The target is a YgiT-type zinc finger domain-containing protein from the Terrabacteria group.

Target sequence: MFFRKCKKCGGKLVLVDANIEVDIGGKTQKVKNVPAKQCTECRNLVVNEYVIERIKQYARDYPADILDFAECENEEGVAASSIL

Starting minibinder sequence: NSEAERRGMRIFESKTRIIRLAGGALRVEINGRTLILYIDKNGRIMVRYRDKNGNERIYSLEELMRRNPRYAAKLEQVEDELLKHYRRVKAAQ

The two are predicted to dock like this:
């Protein structure tokens, strides 16, 4: 059994691209194309803390009604902050 | 999966080809790069790969996830496989 299981119900997690909302300074920011894990049993959505942190940075650097996380990551890769 | 699409989520099959190496290490391909994941003598999970310029790079898995959040979920999946493989190798000693 894998040790990374859904903390809510113990179910299996699968990789998804998700549309989510993040609270940033009292405002709700819509974000699309977010890499996440979703429980196959209870459908709980889990987003890595570094992804959330980066979303908050992108909301500051690239203001938009709907942030495209994948597009922002591509822009950051051009700026040589990515190492893969 | 049309249910995931109605929720604005895309489910993609994560068929990562993983090659098990001696000493409990793994070889995996992510974003067209071959990564070697291993546990060093201090118990840290390390990743070695050759960058686009041919330079050898070594980072902790944690640092790699921090700098490449788009791959963090996949790297967590690979971490699970690494630990499983490592434990099997240790149990066989």
């Amino acid at each position: 059994m894998f040790f990374r299981k859904c903390k809510k119900c113990g179910g299996k997690l699968v990789l998804v691209d998700a549309n989510i909302e993040v609270d940033i300074g009292g405002k709700t920011q819509k974000v699309k194309n977010v890499p996440a894990k979703q429980c196959t049993e209870c459908r709980n959505l889990v987003v890595n803390e570094y992804v959330i942190e980066r979303i908050k940075q992108y909301a500051r650097d690239y203001p938009a009604d709907i942030l495209d996380f994948a597009e922002c990551e591509n822009e950051e890769g051009v700026a040589a902050s990515s190492i893969l | 999966n049309s249910e995931a699409e109605r929720r604005g989520m895309r489910i993609f099959e994560s068929k990562t080809r993983i090659i098990r190496l001696a000493g409990g290490a793994l070889r995996v391909e992510i974003n067209g790069r071959t990564l070697i994941l291993y546990i060093d003598k201090n118990g840290r999970i390390m990743v070695r790969y050759r960058d686009k310029n041919g330079n050898e790079r070594i980072y902790s898995l944690e640092e790699l996830m921090r700098r490449n959040p788009r791959y963090a979920a996949k790297l967590e999946q690979v971490e699970d496989e690494l630990l499983k493989h490592y434990r099997r190798v240790k149990a066989a000693q």

Every structure and outcome here comes from computational prediction rather than measurement.

## Candidate 1: F12R and Y59I

The starting design is our first baseline. Its loop residue Phe12 lies against the target's Leu15, Val16 and Asp17, while Tyr59, on strand 6, meets target Ile83. What do F12R and Y59I do to the predicted strength of the complex?

Result: They strengthen it, and both enter the baseline. Arg12 forms a salt bridge with target Asp17, whereas Ile59 only grazes Ile83. The new charge pair is a plausible cause, though the two replacements are not tested separately.

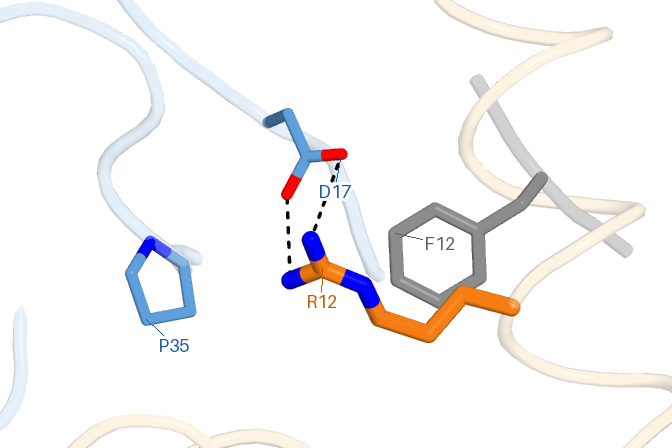
F12R beside target Asp17 and Pro35 (blue), with the old side chain (gray) overlaid on the pose of the new one (orange). Here and below, any dashes link polar atoms that lie close in one sampled model; the text follows the consensus of the predictions, so the two can differ.

## Candidate 2: S2E and R70Y

Binder Ser2 has no stable contact with the target, while Arg70, in the loop before helix 3, leans on target Glu73. Briefly, how do S2E and R70Y affect predicted binding?

Result: They impair it severely, so the baseline stays. The binder can no longer be placed reliably, leaving no contacts to inspect. Losing a positive charge beside Glu73 may be to blame, but S2E cannot be cleared.

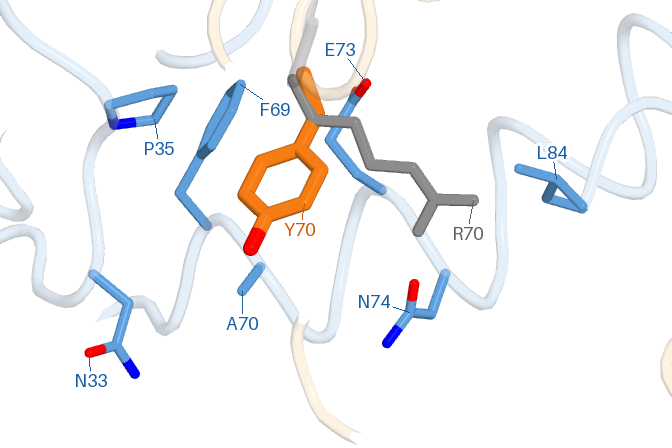
R70Y with target residues including Phe69, Glu73 and Asn74.

## Candidate 3: L83E and R87E

Leu83 and Arg87, on the binder's helix 3, only brush target Phe2. Suppose L83E and R87E are introduced. What happens to binding?

Result: Little change is predicted, and neither is kept. The glutamates find no lasting partner on the target, suggesting that these positions lie outside the working interface.

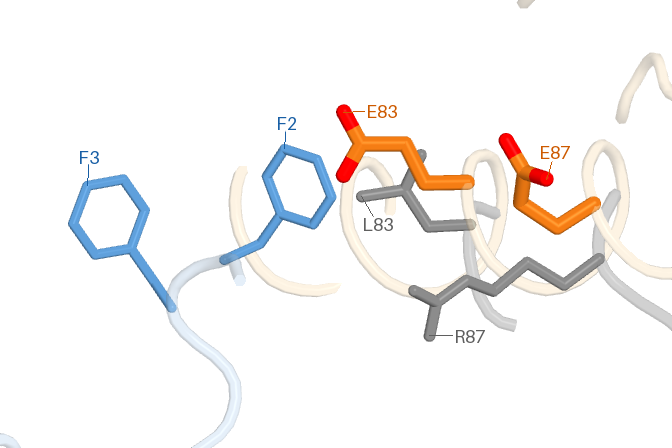
L83E and R87E with target Phe2 and Phe3.

## Candidate 4: K74E

Binder Lys74, early in helix 3, rests against target Leu15. Is the K74E candidate predicted to bind more strongly?

Result: Yes, much more strongly, and K74E joins the baseline. Glu74 still touches Leu15 and forms no salt bridge, so its own contacts don't explain the gain. Among other shifts, binder Glu81 reaches target Phe3 and binder Arg70 hydrogen-bonds to the backbone of target Ala70. Since helix 3 faces the target's Arg4 and Lys37, trading a positive charge for a negative one may improve longer-range attraction.

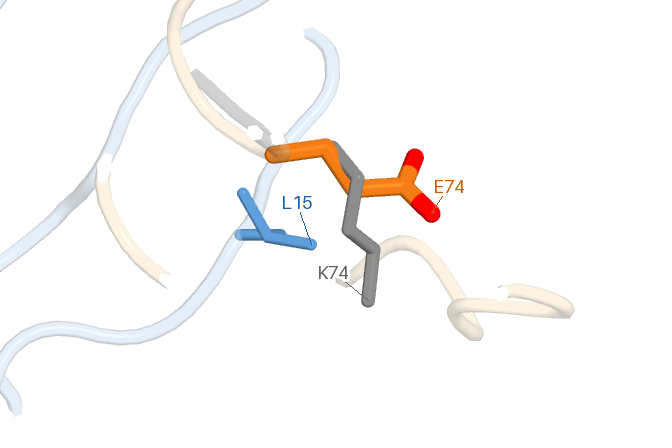
K74E beside target Leu15.

## Candidate 5: R33Y and E62W

Binder Arg33, on strand 4, hydrogen-bonds to the backbone of target Ile83 and touches Leu84. Binder Glu62, on helix 2, lies against target Tyr50 and hydrogen-bonds to it, close to the like-charged Glu49. Is the candidate with R33Y and E62W predicted to bind worse than the baseline?

Result: Yes, far worse, and it is dropped. Tyr33 contacts Ile83 and Leu84, and Trp62 contacts Tyr50, but both hydrogen bonds vanish. Bulky rings seem poor substitutes for these flexible, charged side chains, although either replacement could account for most of the loss.

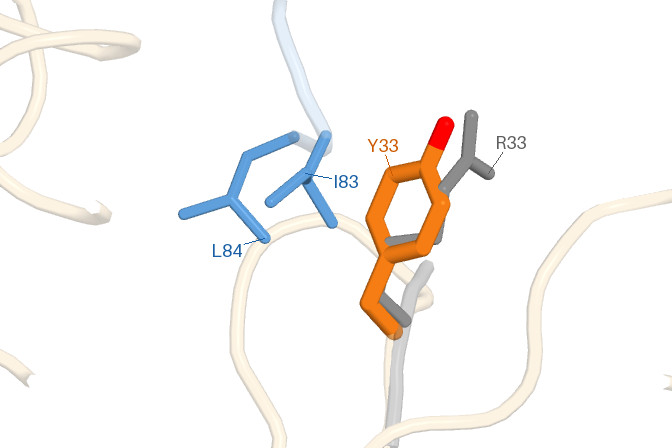
R33Y beside target Ile83 and Leu84.

## Candidate 6: N68W

The binder's loop residue Asn68 nestles against Leu84, the target's last residue, and hydrogen-bonds to its backbone. Is the N68W candidate predicted to be the better binder here?

Result: No, it is predicted worse, so Asn68 stays. Tryptophan keeps the Leu84 contact without the hydrogen bond, and binder Arg33 and Leu35 lose interactions with the same tail. A small polar side chain probably fits this spot better than a large ring.

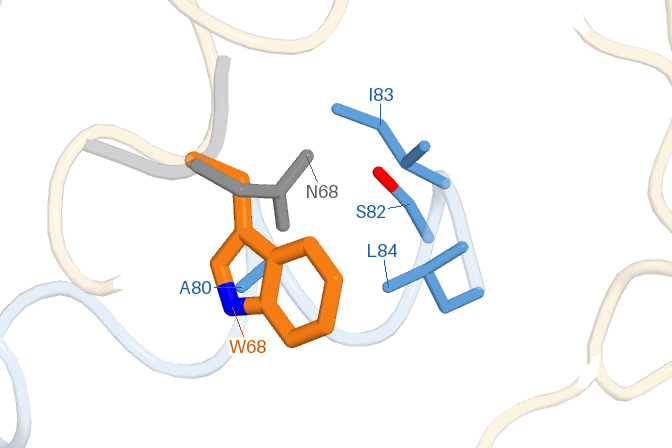
N68W with target Ala80, Ser82, Ile83 and Leu84.

## Candidate 7: E76L

Glu76, on the binder's helix 3, forms salt bridges with target Arg4 and Lys37 and a hydrogen bond with Asn48. What does E76L do to the modelled strength of the complex?

Result: It weakens it sharply and is rejected. No dependable bound arrangement emerges. Leucine's side chain can make neither salt bridges nor hydrogen bonds, so this single replacement probably removes a central polar anchor.

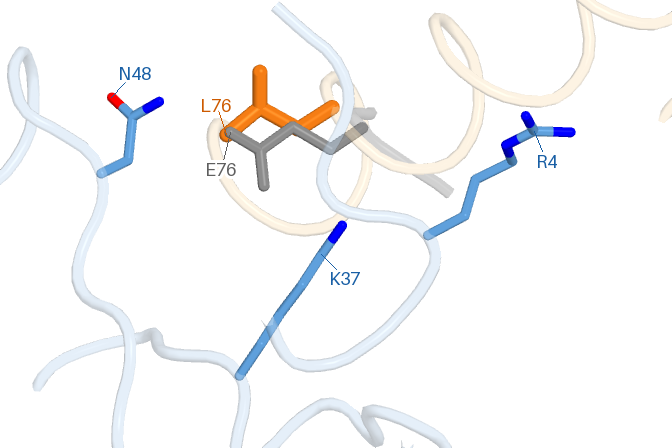
E76L with target Arg4, Lys37 and Asn48.

## Candidate 8: A4E and R12F

Binder Ala4, on helix 1, has no consistent target contact. Binder Arg12 lies along target Leu15, Val16 and Asp17, pairing its charge with the aspartate. In short, what do A4E and R12F mean for predicted binding?

Result: They impair it, and the baseline holds. Glu4 stays out of the interface. Phe12 preserves the packing and a backbone hydrogen bond to Leu15, but loses the salt bridge. This agrees with candidate 1 in favoring arginine, though both comparisons include a second replacement.

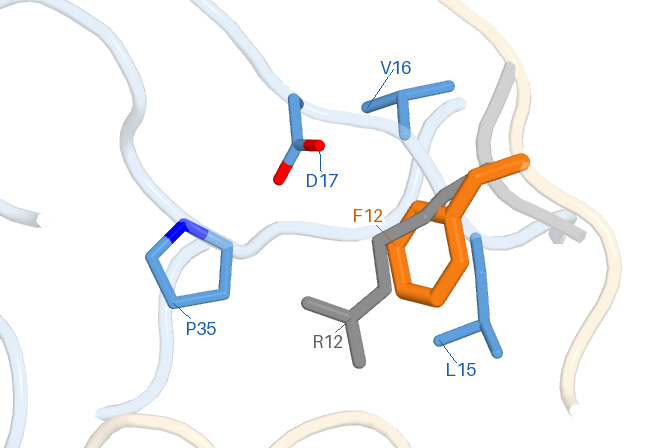
R12F with target Leu15, Val16, Asp17 and Pro35.

## Candidate 9: E13P and A73N

The binder's loop residue Glu13 makes no persistent target contact, while Ala73, on helix 3, sits against target Ala36. If E13P and A73N are introduced, what is expected of binding?

Result: It probably weakens a great deal, and neither is kept. Asn73 reaches target Ala36 and Lys37 and hydrogen-bonds to the backbone of Pro35, yet binder Gln77 and Asp80 lose their packing against target Leu15 and Phe3. The larger residue may displace helix 3, or Pro13, still away from the target, may distort the backbone next to Arg12.

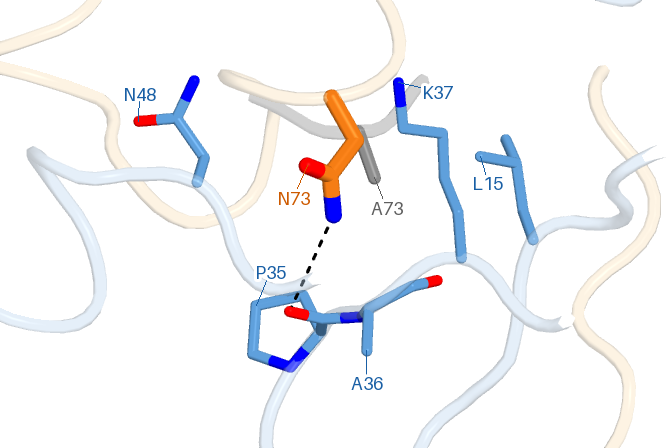
A73N with target residues including Pro35, Ala36 and Lys37.

## Candidate 10: D80M

Binder Asp80, on helix 3, touches target Phe3 and holds Arg4 through a salt bridge and a hydrogen bond to its backbone. Is the D80M candidate predicted to bind more strongly?

Result: No, it appears to bind more weakly, so Asp80 stays. Methionine keeps the Phe3 contact but lets go of Arg4. Binder Gln77 picks up contacts with target Leu13 and Lys37, which apparently cannot make up for the lost polar interactions.

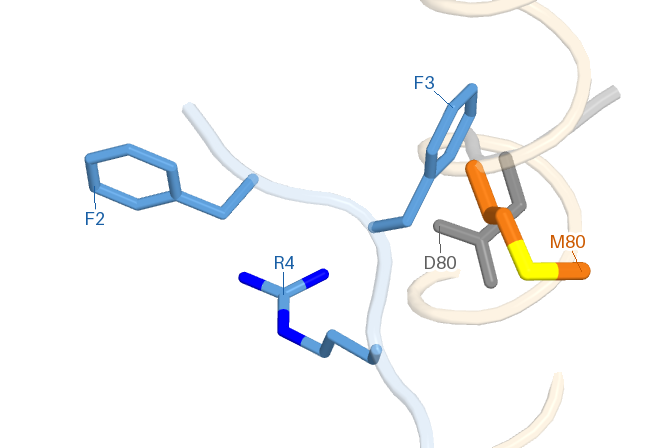
D80M with target Phe2, Phe3 and Arg4.

## Candidate 11: R70N and E76T

Binder Arg70 touches target Glu73 and hydrogen-bonds to Asn74 and the backbone of Ala70. Binder Glu76 links target Arg4, Lys37 and Asn48. Is the candidate with R70N and E76T expected to bind worse than the baseline?

Result: Yes, much worse, and it is set aside. Asn70 only skims the target, and Thr76 offers just a hydrogen bond to Lys37. Alongside E76L, this suggests that position 76 needs glutamate's charge and reach, although R70N may share the blame.

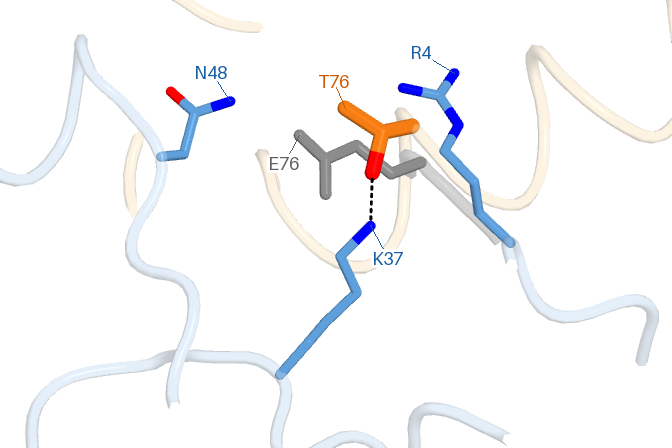
E76T with target Arg4, Lys37 and Asn48.

## Candidate 12: L35V

Leu35, on the binder's strand 4, makes a hydrophobic contact with target Leu84. Is the L35V candidate predicted to be the better binder?

Result: No, it is predicted comparable, and Leu35 remains. The shorter valine hardly reaches Leu84, and the hydrogen bonds from binder Arg33 to target Ile83 and from binder Glu62 to target Tyr50 disappear. None of these interactions seems indispensable.

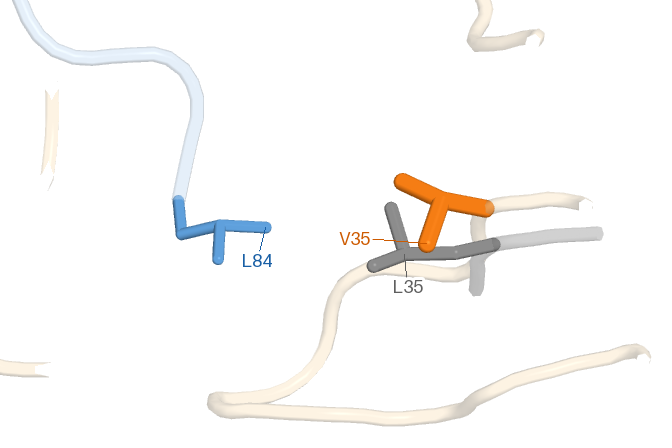
L35V beside target Leu84.

## Candidate 13: E62V

Binder Glu62 touches and hydrogen-bonds to target Tyr50, but also sits near the negative charge of target Glu49. What does E62V do to the computed strength of the complex?

Result: It weakens it, so Glu62 stays. Valine still touches Tyr50 and removes the charge repulsion, but cannot form the hydrogen bond. Candidate 12 loses that bond at no clear cost, so the contacts don't fully explain this outcome. The position may simply prefer a polar residue, which would also fit candidate 5.

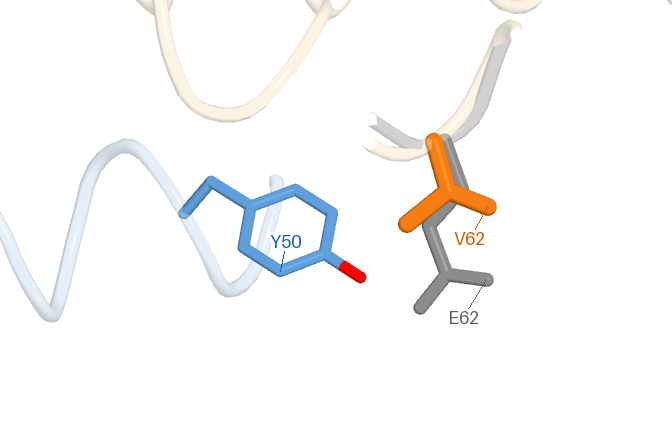
E62V beside target Tyr50.

## Candidate 14: Y71F and K84E

The binder's loop residue Tyr71 meets target Leu84, and its Lys84, on helix 3, rests on target Phe3. Briefly, how do Y71F and K84E affect predicted binding?

Result: They improve it, and both pass into the baseline. Phe71 keeps the Leu84 contact, Glu84 now touches target Met1, and binder Glu76 gains a backbone hydrogen bond with target Arg4. Removing a hydroxyl may suit the hydrophobic leucine, and a more negative helix 3 echoes K74E, but the credit cannot be divided.

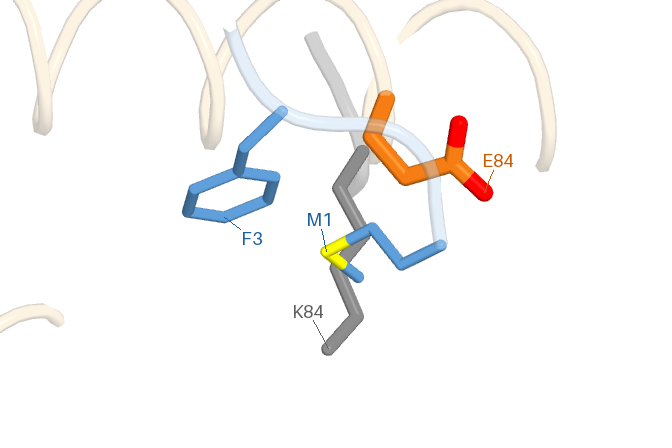
K84E with target Met1 and Phe3.

## Candidate 15: I11E

Binder Ile11, on strand 1, makes only glancing contact with target Leu15 and Val16. Suppose I11E is introduced. What happens to modelled binding?

Result: Probably very little, and the baseline is unchanged. Glu11 settles against target Val14. The neighboring binder residues pair with the target through their backbones, which may be why this side chain matters little.

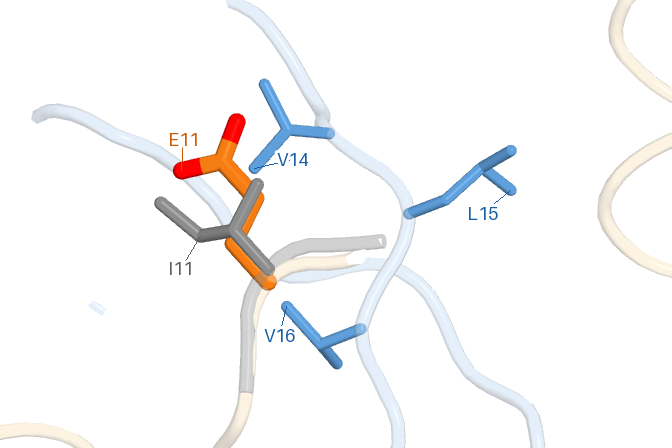
I11E with target Val14, Leu15 and Val16.

## Candidate 16: S14A

Ser14, in a binder loop, sits just within reach of target Leu15. Is the S14A candidate predicted to bind more strongly?

Result: No, it appears comparable, so Ser14 is retained. Alanine touches Leu15 just as lightly, and although contacts shift elsewhere, the serine hydroxyl seems to contribute little.

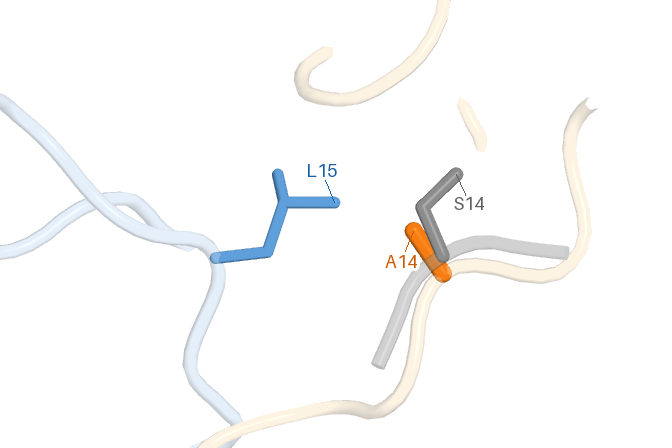
S14A beside target Leu15.

## Candidate 17: P69I and E74F

The binder's loop residue Pro69 tucks among target Tyr50, Val51, Arg54 and Phe69, while binder Glu74 lies on target Leu15. Is the candidate with P69I and E74F predicted to bind worse than the baseline?

Result: Yes, by a wide margin, and neither is kept. Ile69 retains proline's partners and adds target Glu73, and Phe74 still meets Leu15. However, binder Ile30 and Arg33 slip off target Leu84, and binder Gly8 loses its backbone bond to target Asn19. Losing proline's rigidity, glutamate's charge or both could be responsible.

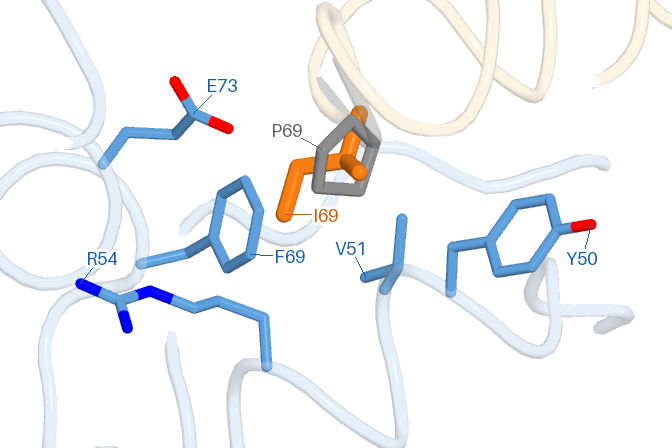
P69I with target Tyr50, Val51, Arg54, Phe69 and Glu73.

## What this target wants

The best design is candidate 14, which carries F12R, Y59I, Y71F, K74E and K84E and is predicted to bind far better than the start.

Final sequence: NSEAERRGMRIRESKTRIIRLAGGALRVEINGRTLILYIDKNGRIMVRYRDKNGNERIISLEELMRRNPRFAAELEQVEDELLEHYRRVKAAQ

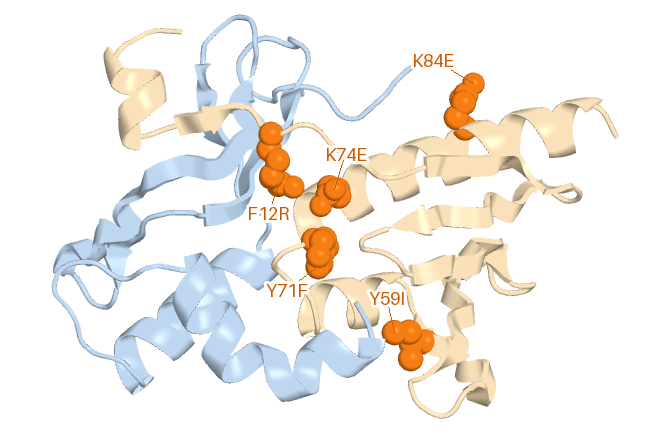
The final complex, with the target in pale blue, the binder in pale orange and side chains that differ from the start as orange spheres.

The predictions favor an acidic helix 3 facing the target's Arg4 and Lys37. Single replacements support glutamate at binder positions 74 and 76 and aspartate at 80. Along the target strand from Leu15 to Asn19, the modelled binder pairs its backbone through Gly8, Arg10 and Arg12, and arginine at 12 appears preferable because it complements target Asp17.

Around the target's terminal Ile83 and Leu84, the favored design combines hydrophobic side chains, including Leu64 and Phe71, with polar Arg33 and a compact Asn68. It also keeps Glu62 and Pro69 against target Tyr50, Arg70 by target Glu73, and a small Ala73, though the evidence for binder positions 33, 69, 70, 71 and 73 comes only from paired replacements.

The replacements tried at binder positions 11, 14, 35, 83 and 87 make little predicted difference. What the predictions most consistently disfavor is trading a charged or hydrogen-bonding interface residue for a hydrophobic or bulky aromatic one, especially at 62, 68, 76 and 80, even where the new side chain still touches the target.